Engineer: The target is a 2Fe-2S ferredoxin-type domain-containing protein from Flavobacteriales: MSDTKTTLTILVDEETHVIEMKPKQSVLEAALKNEIDAPYSCQGGVCSTCIARITEGKATMANNQILTDGEIAEGLILTCQAHPTTPTISIDYDDV

The starting nanobody, numbered sequentially along its chain, is: QVQLQESGGGLVQAGGSLRLSCAVSGSLSSFHLDGWYRQAPGKQREFVASIAKKGRTLYRDSVKGRFTISRDNAKNTVYLQMNSLKPEDTAVYYCNAIRFAKYPSGGTDDYWGQGTQVTVSS

A model of the two together, with the target as the first chain:
């Protein structure tokens, strides 16, 4: 599979973090491995705790039982299920 | 330290209504979400509804249109208005608060109430 790296920018609790991740990781997994304080509960796409907004880039979700198509079109994602499809991605936990 | 106290549960006939309240006390830090979960006997706890800092509400599909989450910022209290109740809504309902811990410890704090029983008879 891919060894492609993605640059992930995370805004959480008014702090910005920039890390590298691999697309096979979820956004949440990447954040937690880099000791970034990101919220989560179910990690299964069945709750809203890990919600954030994409502000740059794109991602797909492996499972989503919470967000409507309209909310996804606004840029909302469940970070526990989100995998980037672009070389850079920016997310905002403070604007959901 | 944040503490949560639910109230408003009880026994109600199908088609009826209940309003749950959750008073959030203690020091408030960086708000992320308030929410409600429920757990029926023999089942896993499941998400019901959440409300974000700027007022966005999210619901599990099976309660959308019947339940409304709201927040009174002055009282630091979150509510769940439950209308058109069905026997399958029978569960213990838990209030949940997600907050960001402040420097120096950092981290996400995940607070839960003790739960309030909702029983819907047919």
């Amino acid at each position: 599979m891919s060894d492609t790296k993605t640059t992930l920018t995370i805004l959480v609790d008014e702090e910005t973090h920039v890390i590298e991740m691999k697309p096979k990781q979820s956004v949440l997994e990447a954040a937690l491995k880099n000791e970034i304080d990101a919220p989560y509960s179910c990690q299964g796409g069945v709750c809203s705790t890990c919600i954030a907004r994409i502000t740059e880039g794109k991602a797909t979700m492996a499972n989503n039982q919470i967000l409507t198509d309209g909310e996804i079109a606004e840029g909302l994602i469940l970070t526990c299920q989100a995998h980037p499809t672009t070389p850079t991605i920016s997310i905002d936990y403070d604007d959901v | 330290q944040v503490q949560l106290q639910e109230s408003g549960g009880g026994l109600v006939q199908a088609g009826g209504s209940l309003r749950l309240s959750c008073a959030v006390s203690g020091s408030l830090s960086s708000f992320h979400l308030d929410g409600w979960y429920r757990q029926a006997p023999g089942k896993q706890r499941e998400f019901v509804a959440s409300i974000a800092k700027k007022g966005r509400t999210l619901y599990r599909d099976s309660v959308k249109g019947r339940f409304t989450i709201s927040r009174d910022n002055a009282k630091n209290t979150v509510y769940l208005q439950m209308n058109s109740l069905k026997p399958e809504d029978t569960a213990v309902y838990y209030c949940n608060a997600i907050r960001f811990a402040k420097y120096p410890s950092g981290g996400t704090d995940d607070y839960w109430g003790q739960g309030t029983q909702v029983t819907v008879s047919s």

Analyst: All structures and outcomes here come from computational predictions of the interface, not from measurements.

Engineer: What does F100Y do in the binder's CDR3?

Analyst: It underperforms badly in silico. Like Phe100, the tyrosine rests on the target's Val12, Asp13 and Pro39, so local packing doesn't explain the drop. Elsewhere, the binder's Lys54 and Arg56 lose salt bridges to the target's Asp95 and Glu71, though binder Lys64 picks up Glu71.

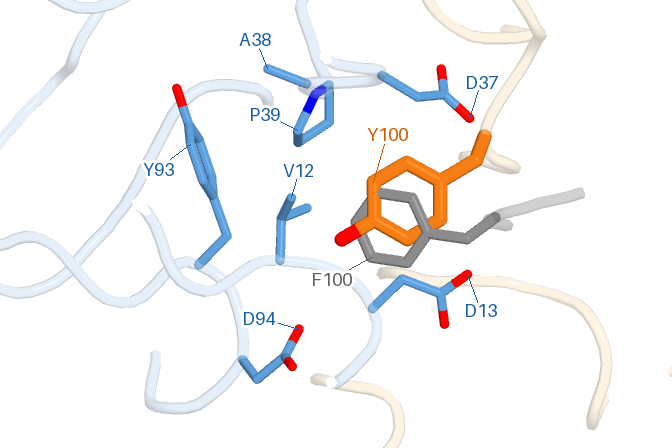
F100Y near the target's Val12, Asp13 and Pro39, with the old side chain gray, the new one orange and target residues blue. Only one of the repeated predictions is pictured each time, with dashes for its possible hydrogen bonds; a bond that most other predictions lack is treated as absent in the text.

Engineer: And A101S, next door?

Analyst: That is predicted to impair binding. Alanine only grazes the target's Asp13, and serine only grazes its Asp37. The neighboring binder residue, Lys102, loses its salt bridge to Asp13, so the cost may be indirect.

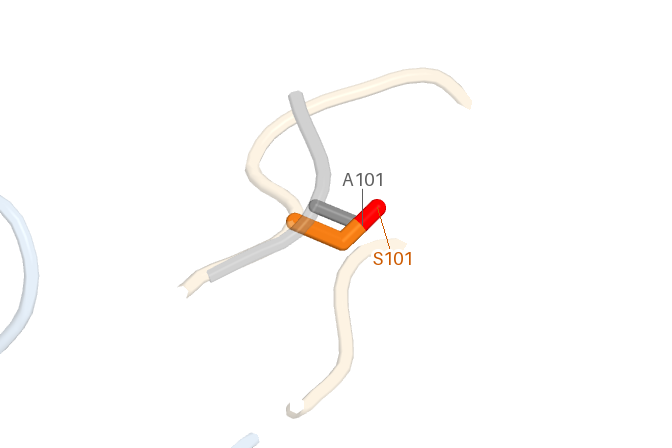
A101S, with no target residue near enough to be drawn.

Engineer: How does R56H in CDR2 fare?

Analyst: It is predicted to be harmful. Arg56 pairs with the target's Glu71 and Glu74 and lies against Leu76 and Val96, despite the like charge of target Arg53 nearby. Histidine hydrogen-bonds to Glu71 and keeps Leu76, but gives up the salt bridges and Val96. This acidic patch probably prefers a long, positive side chain.

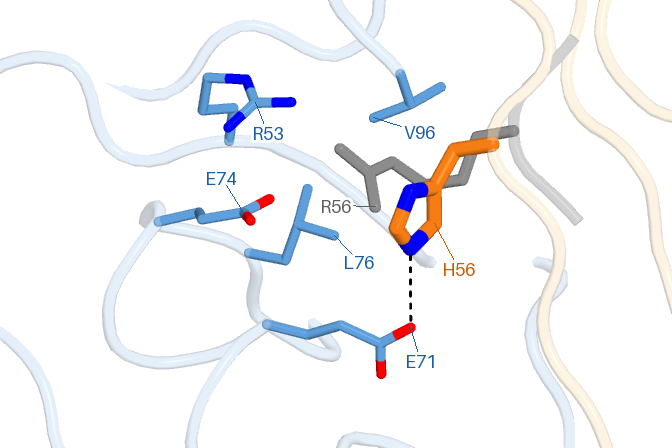
R56H among the target's Arg53, Glu71, Glu74, Leu76 and Val96.

Engineer: What about F100V?

Analyst: The mutant underperforms in silico. Valine still touches the target's Pro39, but no longer reaches Val12 or Asp13, suggesting it covers too little of this surface. The binder's Lys54 and Arg56 again lose their pairings with target Asp95 and Glu71.

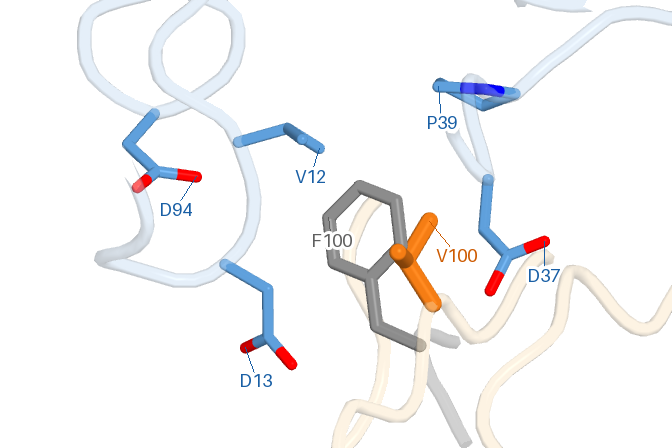
F100V beside the target's Val12, Asp13 and Pro39.

Engineer: And F100S?

Analyst: Serine is also predicted to impair binding. Small and polar, it merely brushes the target's Asp13 and leaves Val12 and Pro39 altogether, while the binder's Lys102 loses its salt bridge. Lost packing plausibly matters, but cannot be the whole story at this position, since tyrosine keeps that packing and suffers a larger drop.

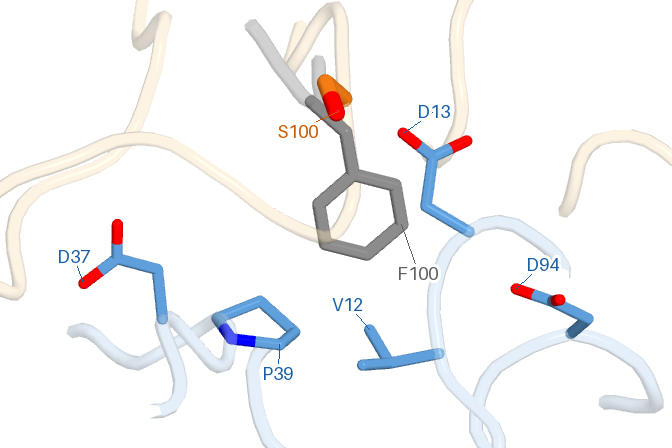
F100S with the target's Val12, Asp13 and Pro39.

Engineer: Back in CDR2, what happens with L58T?

Analyst: The change is predicted to be harmful. Leu58 sits against the target's Ile66 and Leu67, whereas threonine touches Ser48 and Ile66. A shorter, more polar side chain is probably a poorer match for these hydrophobic neighbors.

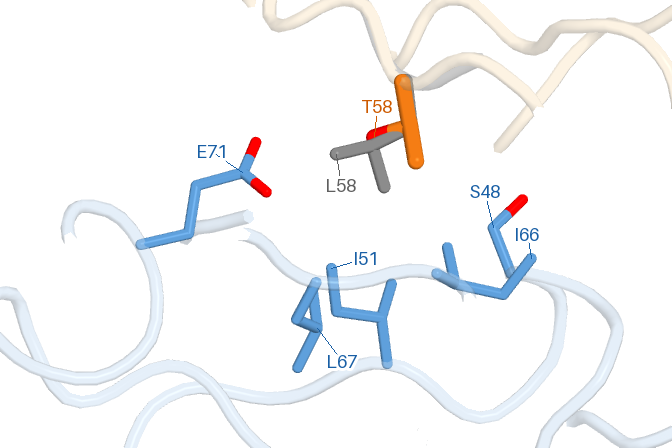
L58T near the target's Ser48, Ile66 and Leu67.

Engineer: What does R56F give?

Analyst: It underperforms by a wide margin in silico. The prediction finds no reliable placement for this mutant, so its contacts can't be read. Phenylalanine cannot form arginine's salt bridges with the target's Glu71 and Glu74, nor histidine's hydrogen bond, which may be why it does worse than either.

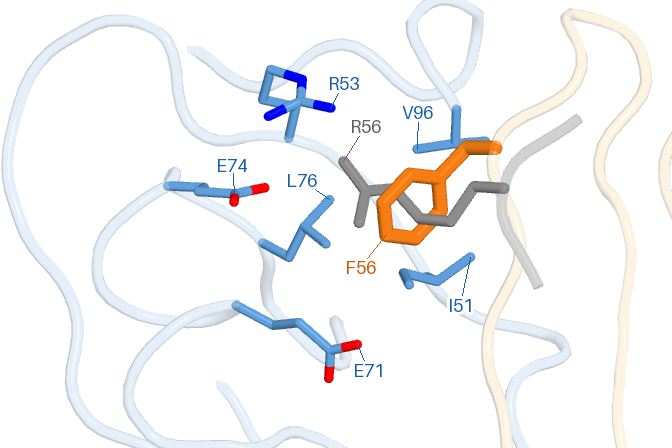
R56F with the target's Arg53, Glu71, Glu74 and Leu76.

Engineer: How about A52F, in the same loop?

Analyst: This is predicted to improve binding, and the mutant becomes the parent. Ala52 touches only the target's Val96, while the ring spans Val96 and Ser48, probably filling space that alanine leaves open. The binder's Leu58 also trades target Leu67 for Ile51.

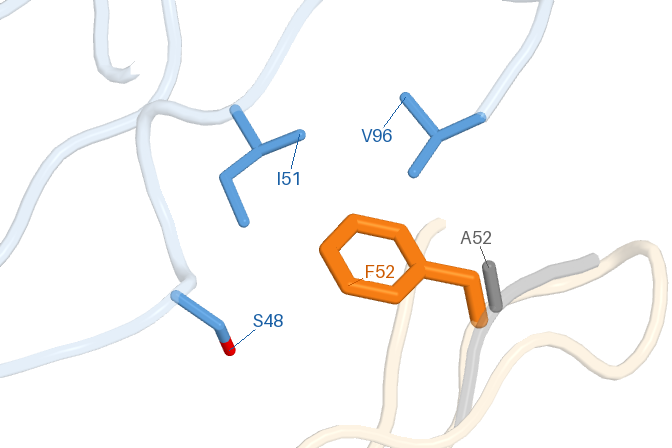
A52F beside the target's Ser48, Ile51 and Val96.

Engineer: With Phe52 in place, what does F100Y do?

Analyst: It underperforms the new parent in silico. Tyrosine keeps phenylalanine's contacts with the target's Val12, Asp13 and Pro39 and adds a hydrogen bond to Asp94. However, the binder's Lys102 loses its salt bridge to target Asp13, and Gly107 its backbone hydrogen bond to target Asp37. The new bond apparently doesn't make up for those losses along CDR3.

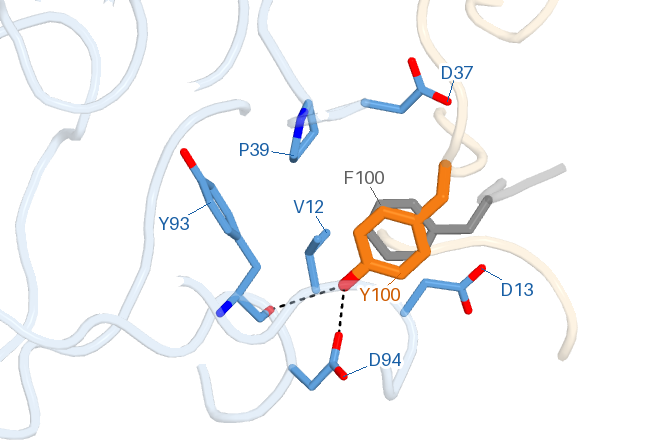
F100Y with the target's Val12, Asp13, Pro39 and Asp94.

Engineer: Further along CDR3, what about T108V?

Analyst: Valine is predicted to be helpful, and it is carried forward with Phe52. In the parent, Thr108 rests on the target's Pro39, and valine lies against both Pro39 and Asp37. The side chains have nearly the same shape, with a methyl replacing the hydroxyl, so the gain likely reflects better nonpolar packing.

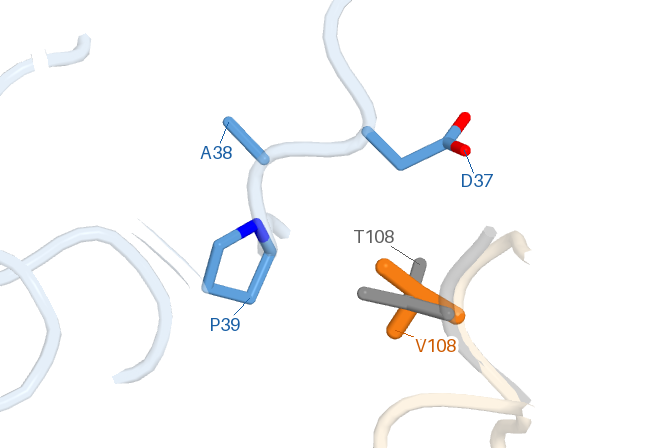
T108V against the target's Asp37, Ala38 and Pro39.

Engineer: What if S50G and K54R in CDR2 come together with K102Y in CDR3?

Analyst: Together they are predicted to impair binding severely. Gly50 lacks serine's hydrogen bond to the target's Ser48. Arg54 keeps lysine's salt bridge to target Asp95 and adds a hydrogen bond to the Asp94 backbone. Position 102 only skims target Asp13, whether as this parent's lysine or as tyrosine. Losing the serine bond is a plausible cause, but no mutant isolates it.

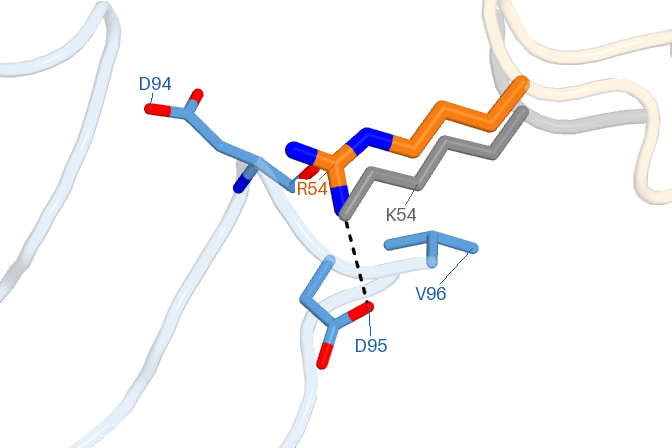
K54R beside the target's Asp94, Asp95 and Val96.

Engineer: And F52L, F100Y and G106R as a set?

Analyst: In silico, that mutant underperforms heavily. Leu52 keeps the target's Val96 but loses Ser48, and Tyr100 keeps Pro39 but loses Val12 and Asp13. Arg106 lies against target Leu32, where glycine only brushed Asp37. The binder's His32 also leaves target Pro39, and its Arg56 leaves Val96. Packing thins across the binder's loops, and the blame can't be assigned to one change.

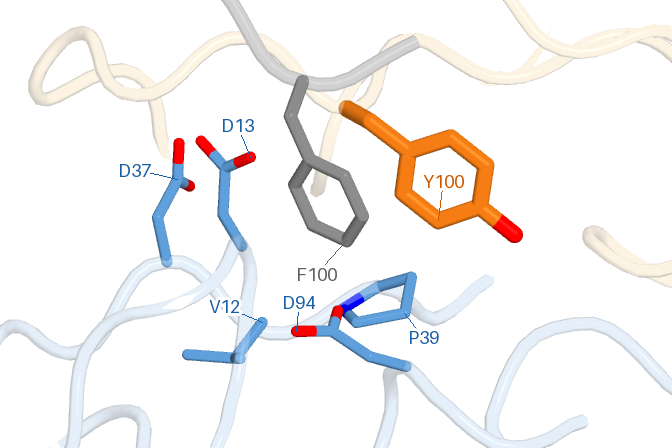
F100Y near the target's Val12, Asp13 and Pro39.

Engineer: How do S50T, F100L and G107I fare together?

Analyst: They are predicted to be very harmful. Thr50 preserves the hydrogen bond to the target's Ser48 and adds packing there, but the binder's Phe52 loses that residue. Leu100 holds only target Pro39, dropping Val12 and Asp13. Ile107 makes no lasting contact, where glycine's backbone bonded to target Asp37. The binder's Lys54 also loses its salt bridge. Any of these could contribute.

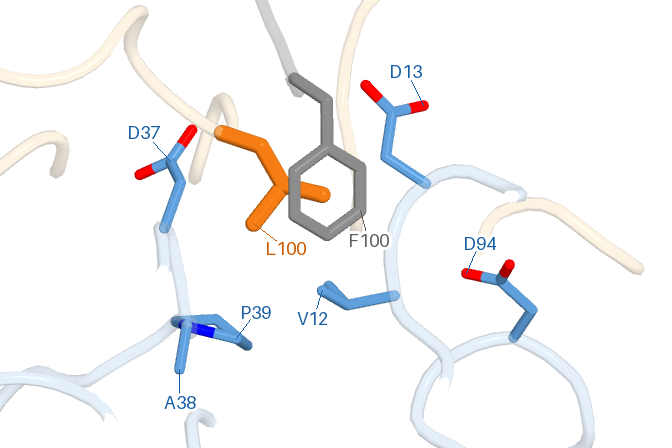
F100L with the target's Val12, Asp13, Asp37 and Pro39.

Engineer: What about F100Y, G106K and D110H, all in CDR3?

Analyst: This mutant outperforms the parent in silico and replaces it, with all three changes kept. Tyr100 covers the target's Val12, Asp13 and Pro39, as phenylalanine does. Lys106 forms a salt bridge with target Glu15, where glycine only grazed Asp37. His110 hydrogen-bonds to the backbone of target Tyr40, whereas aspartate had no stable contact. The binder's Gly107 does lose its backbone bond to Asp37.

Adding a positive charge and removing a negative one plausibly suits this acidic target. No change can be credited separately, though, and F100Y on its own underperforms in both earlier parents.

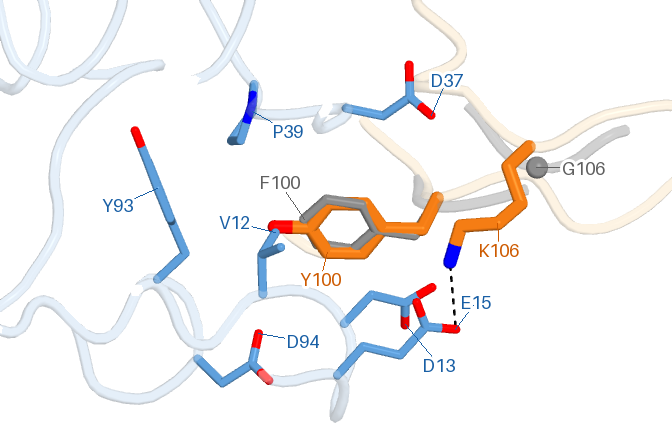
F100Y and G106K with the target's Val12, Asp13, Glu15 and Pro39.

Engineer: In CDR1, what does L33F do?

Analyst: It is predicted to impair binding. Leu33 nestles against the target's Thr49, but phenylalanine makes only glancing contact with Ser48 and Thr49. The rigid ring may fit this spot less well, even though the binder's Phe52 and Leu58 gain contacts with target Ile51 and Leu67, respectively.

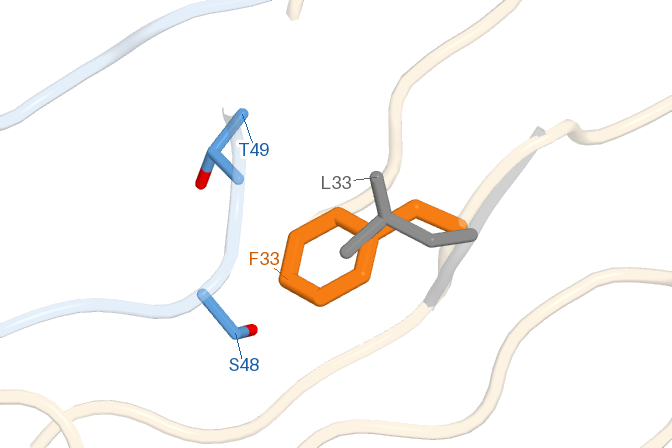
L33F beside the target's Ser48 and Thr49.

Engineer: And H32R and L33F in CDR1, with S105N in CDR3?

Analyst: The combination underperforms in silico. Arg32 keeps histidine's contact with the target's Pro39 and adds hydrogen bonds to the backbone of Thr49, Ile51 and Tyr93. Phe33 does rest on target Thr49 here, and position 105 has no lasting contact before or after. However, the binder's Tyr37 loses its hydrogen bond to Thr49, and its Ile98 loses packing there. Disruption around Thr49 may outweigh the new bonds, but with L33F unfavorable alone, arginine's own effect remains unclear.

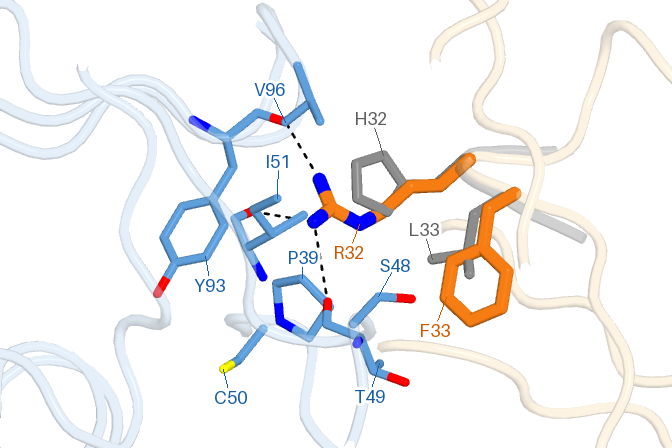
H32R and L33F with the target's Pro39, Thr49, Ile51 and Tyr93.

Engineer: Which design comes out best overall?

Analyst: The one carrying A52F, F100Y, G106K, T108V and D110H. It far outperforms the starting nanobody in silico, and its interface is predicted with confidence. Its sequence is: QVQLQESGGGLVQAGGSLRLSCAVSGSLSSFHLDGWYRQAPGKQREFVASIFKKGRTLYRDSVKGRFTISRDNAKNTVYLQMNSLKPEDTAVYYCNAIRYAKYPSKGVDHYWGQGTQVTVSS

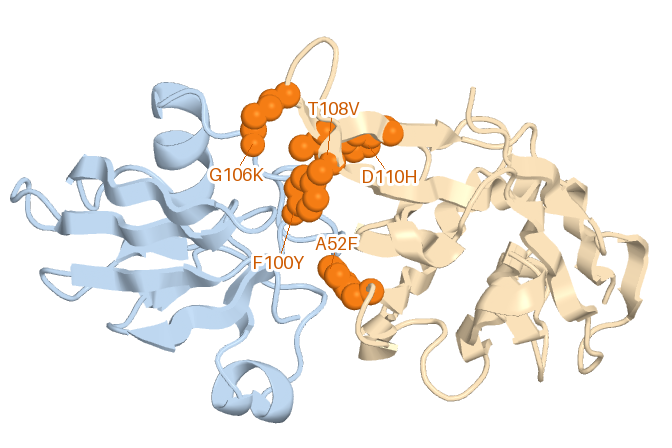
The whole final complex, with the target pale blue, the binder pale orange and side chains that differ from the start as orange spheres.

Engineer: So what does this target want from a binder?

Analyst: The predictions favor close packing combined with positive charges that reach its acidic residues. Around the target's Cys47, Ser48 and Thr49, the binder supplies hydrogen bonds from Tyr37 and Ser50 and nonpolar contact from Leu33, Phe47 and Ile98. In CDR2, the models prefer phenylalanine at 52, over target Ser48 and Val96, and leucine at 58, against Ile66. Binder Arg56 pairs with target Glu74, and Lys54 with Asp95.

The target's Pro39 is met by the binder's His32, valine at 108 and an aromatic ring at 100 that also reaches Val12 and Asp13. Phenylalanine is preferred at 100 among single changes. Tyrosine comes out ahead only alongside Lys106 and His110, which engage target Glu15 and the Tyr40 backbone.

The predictions argue against shrinking binder residues 58 or 100, replacing Arg56 with histidine or phenylalanine, and putting phenylalanine at 33 or serine at 101. They also disfavor adding hydrogen bonds at the expense of established contacts nearby.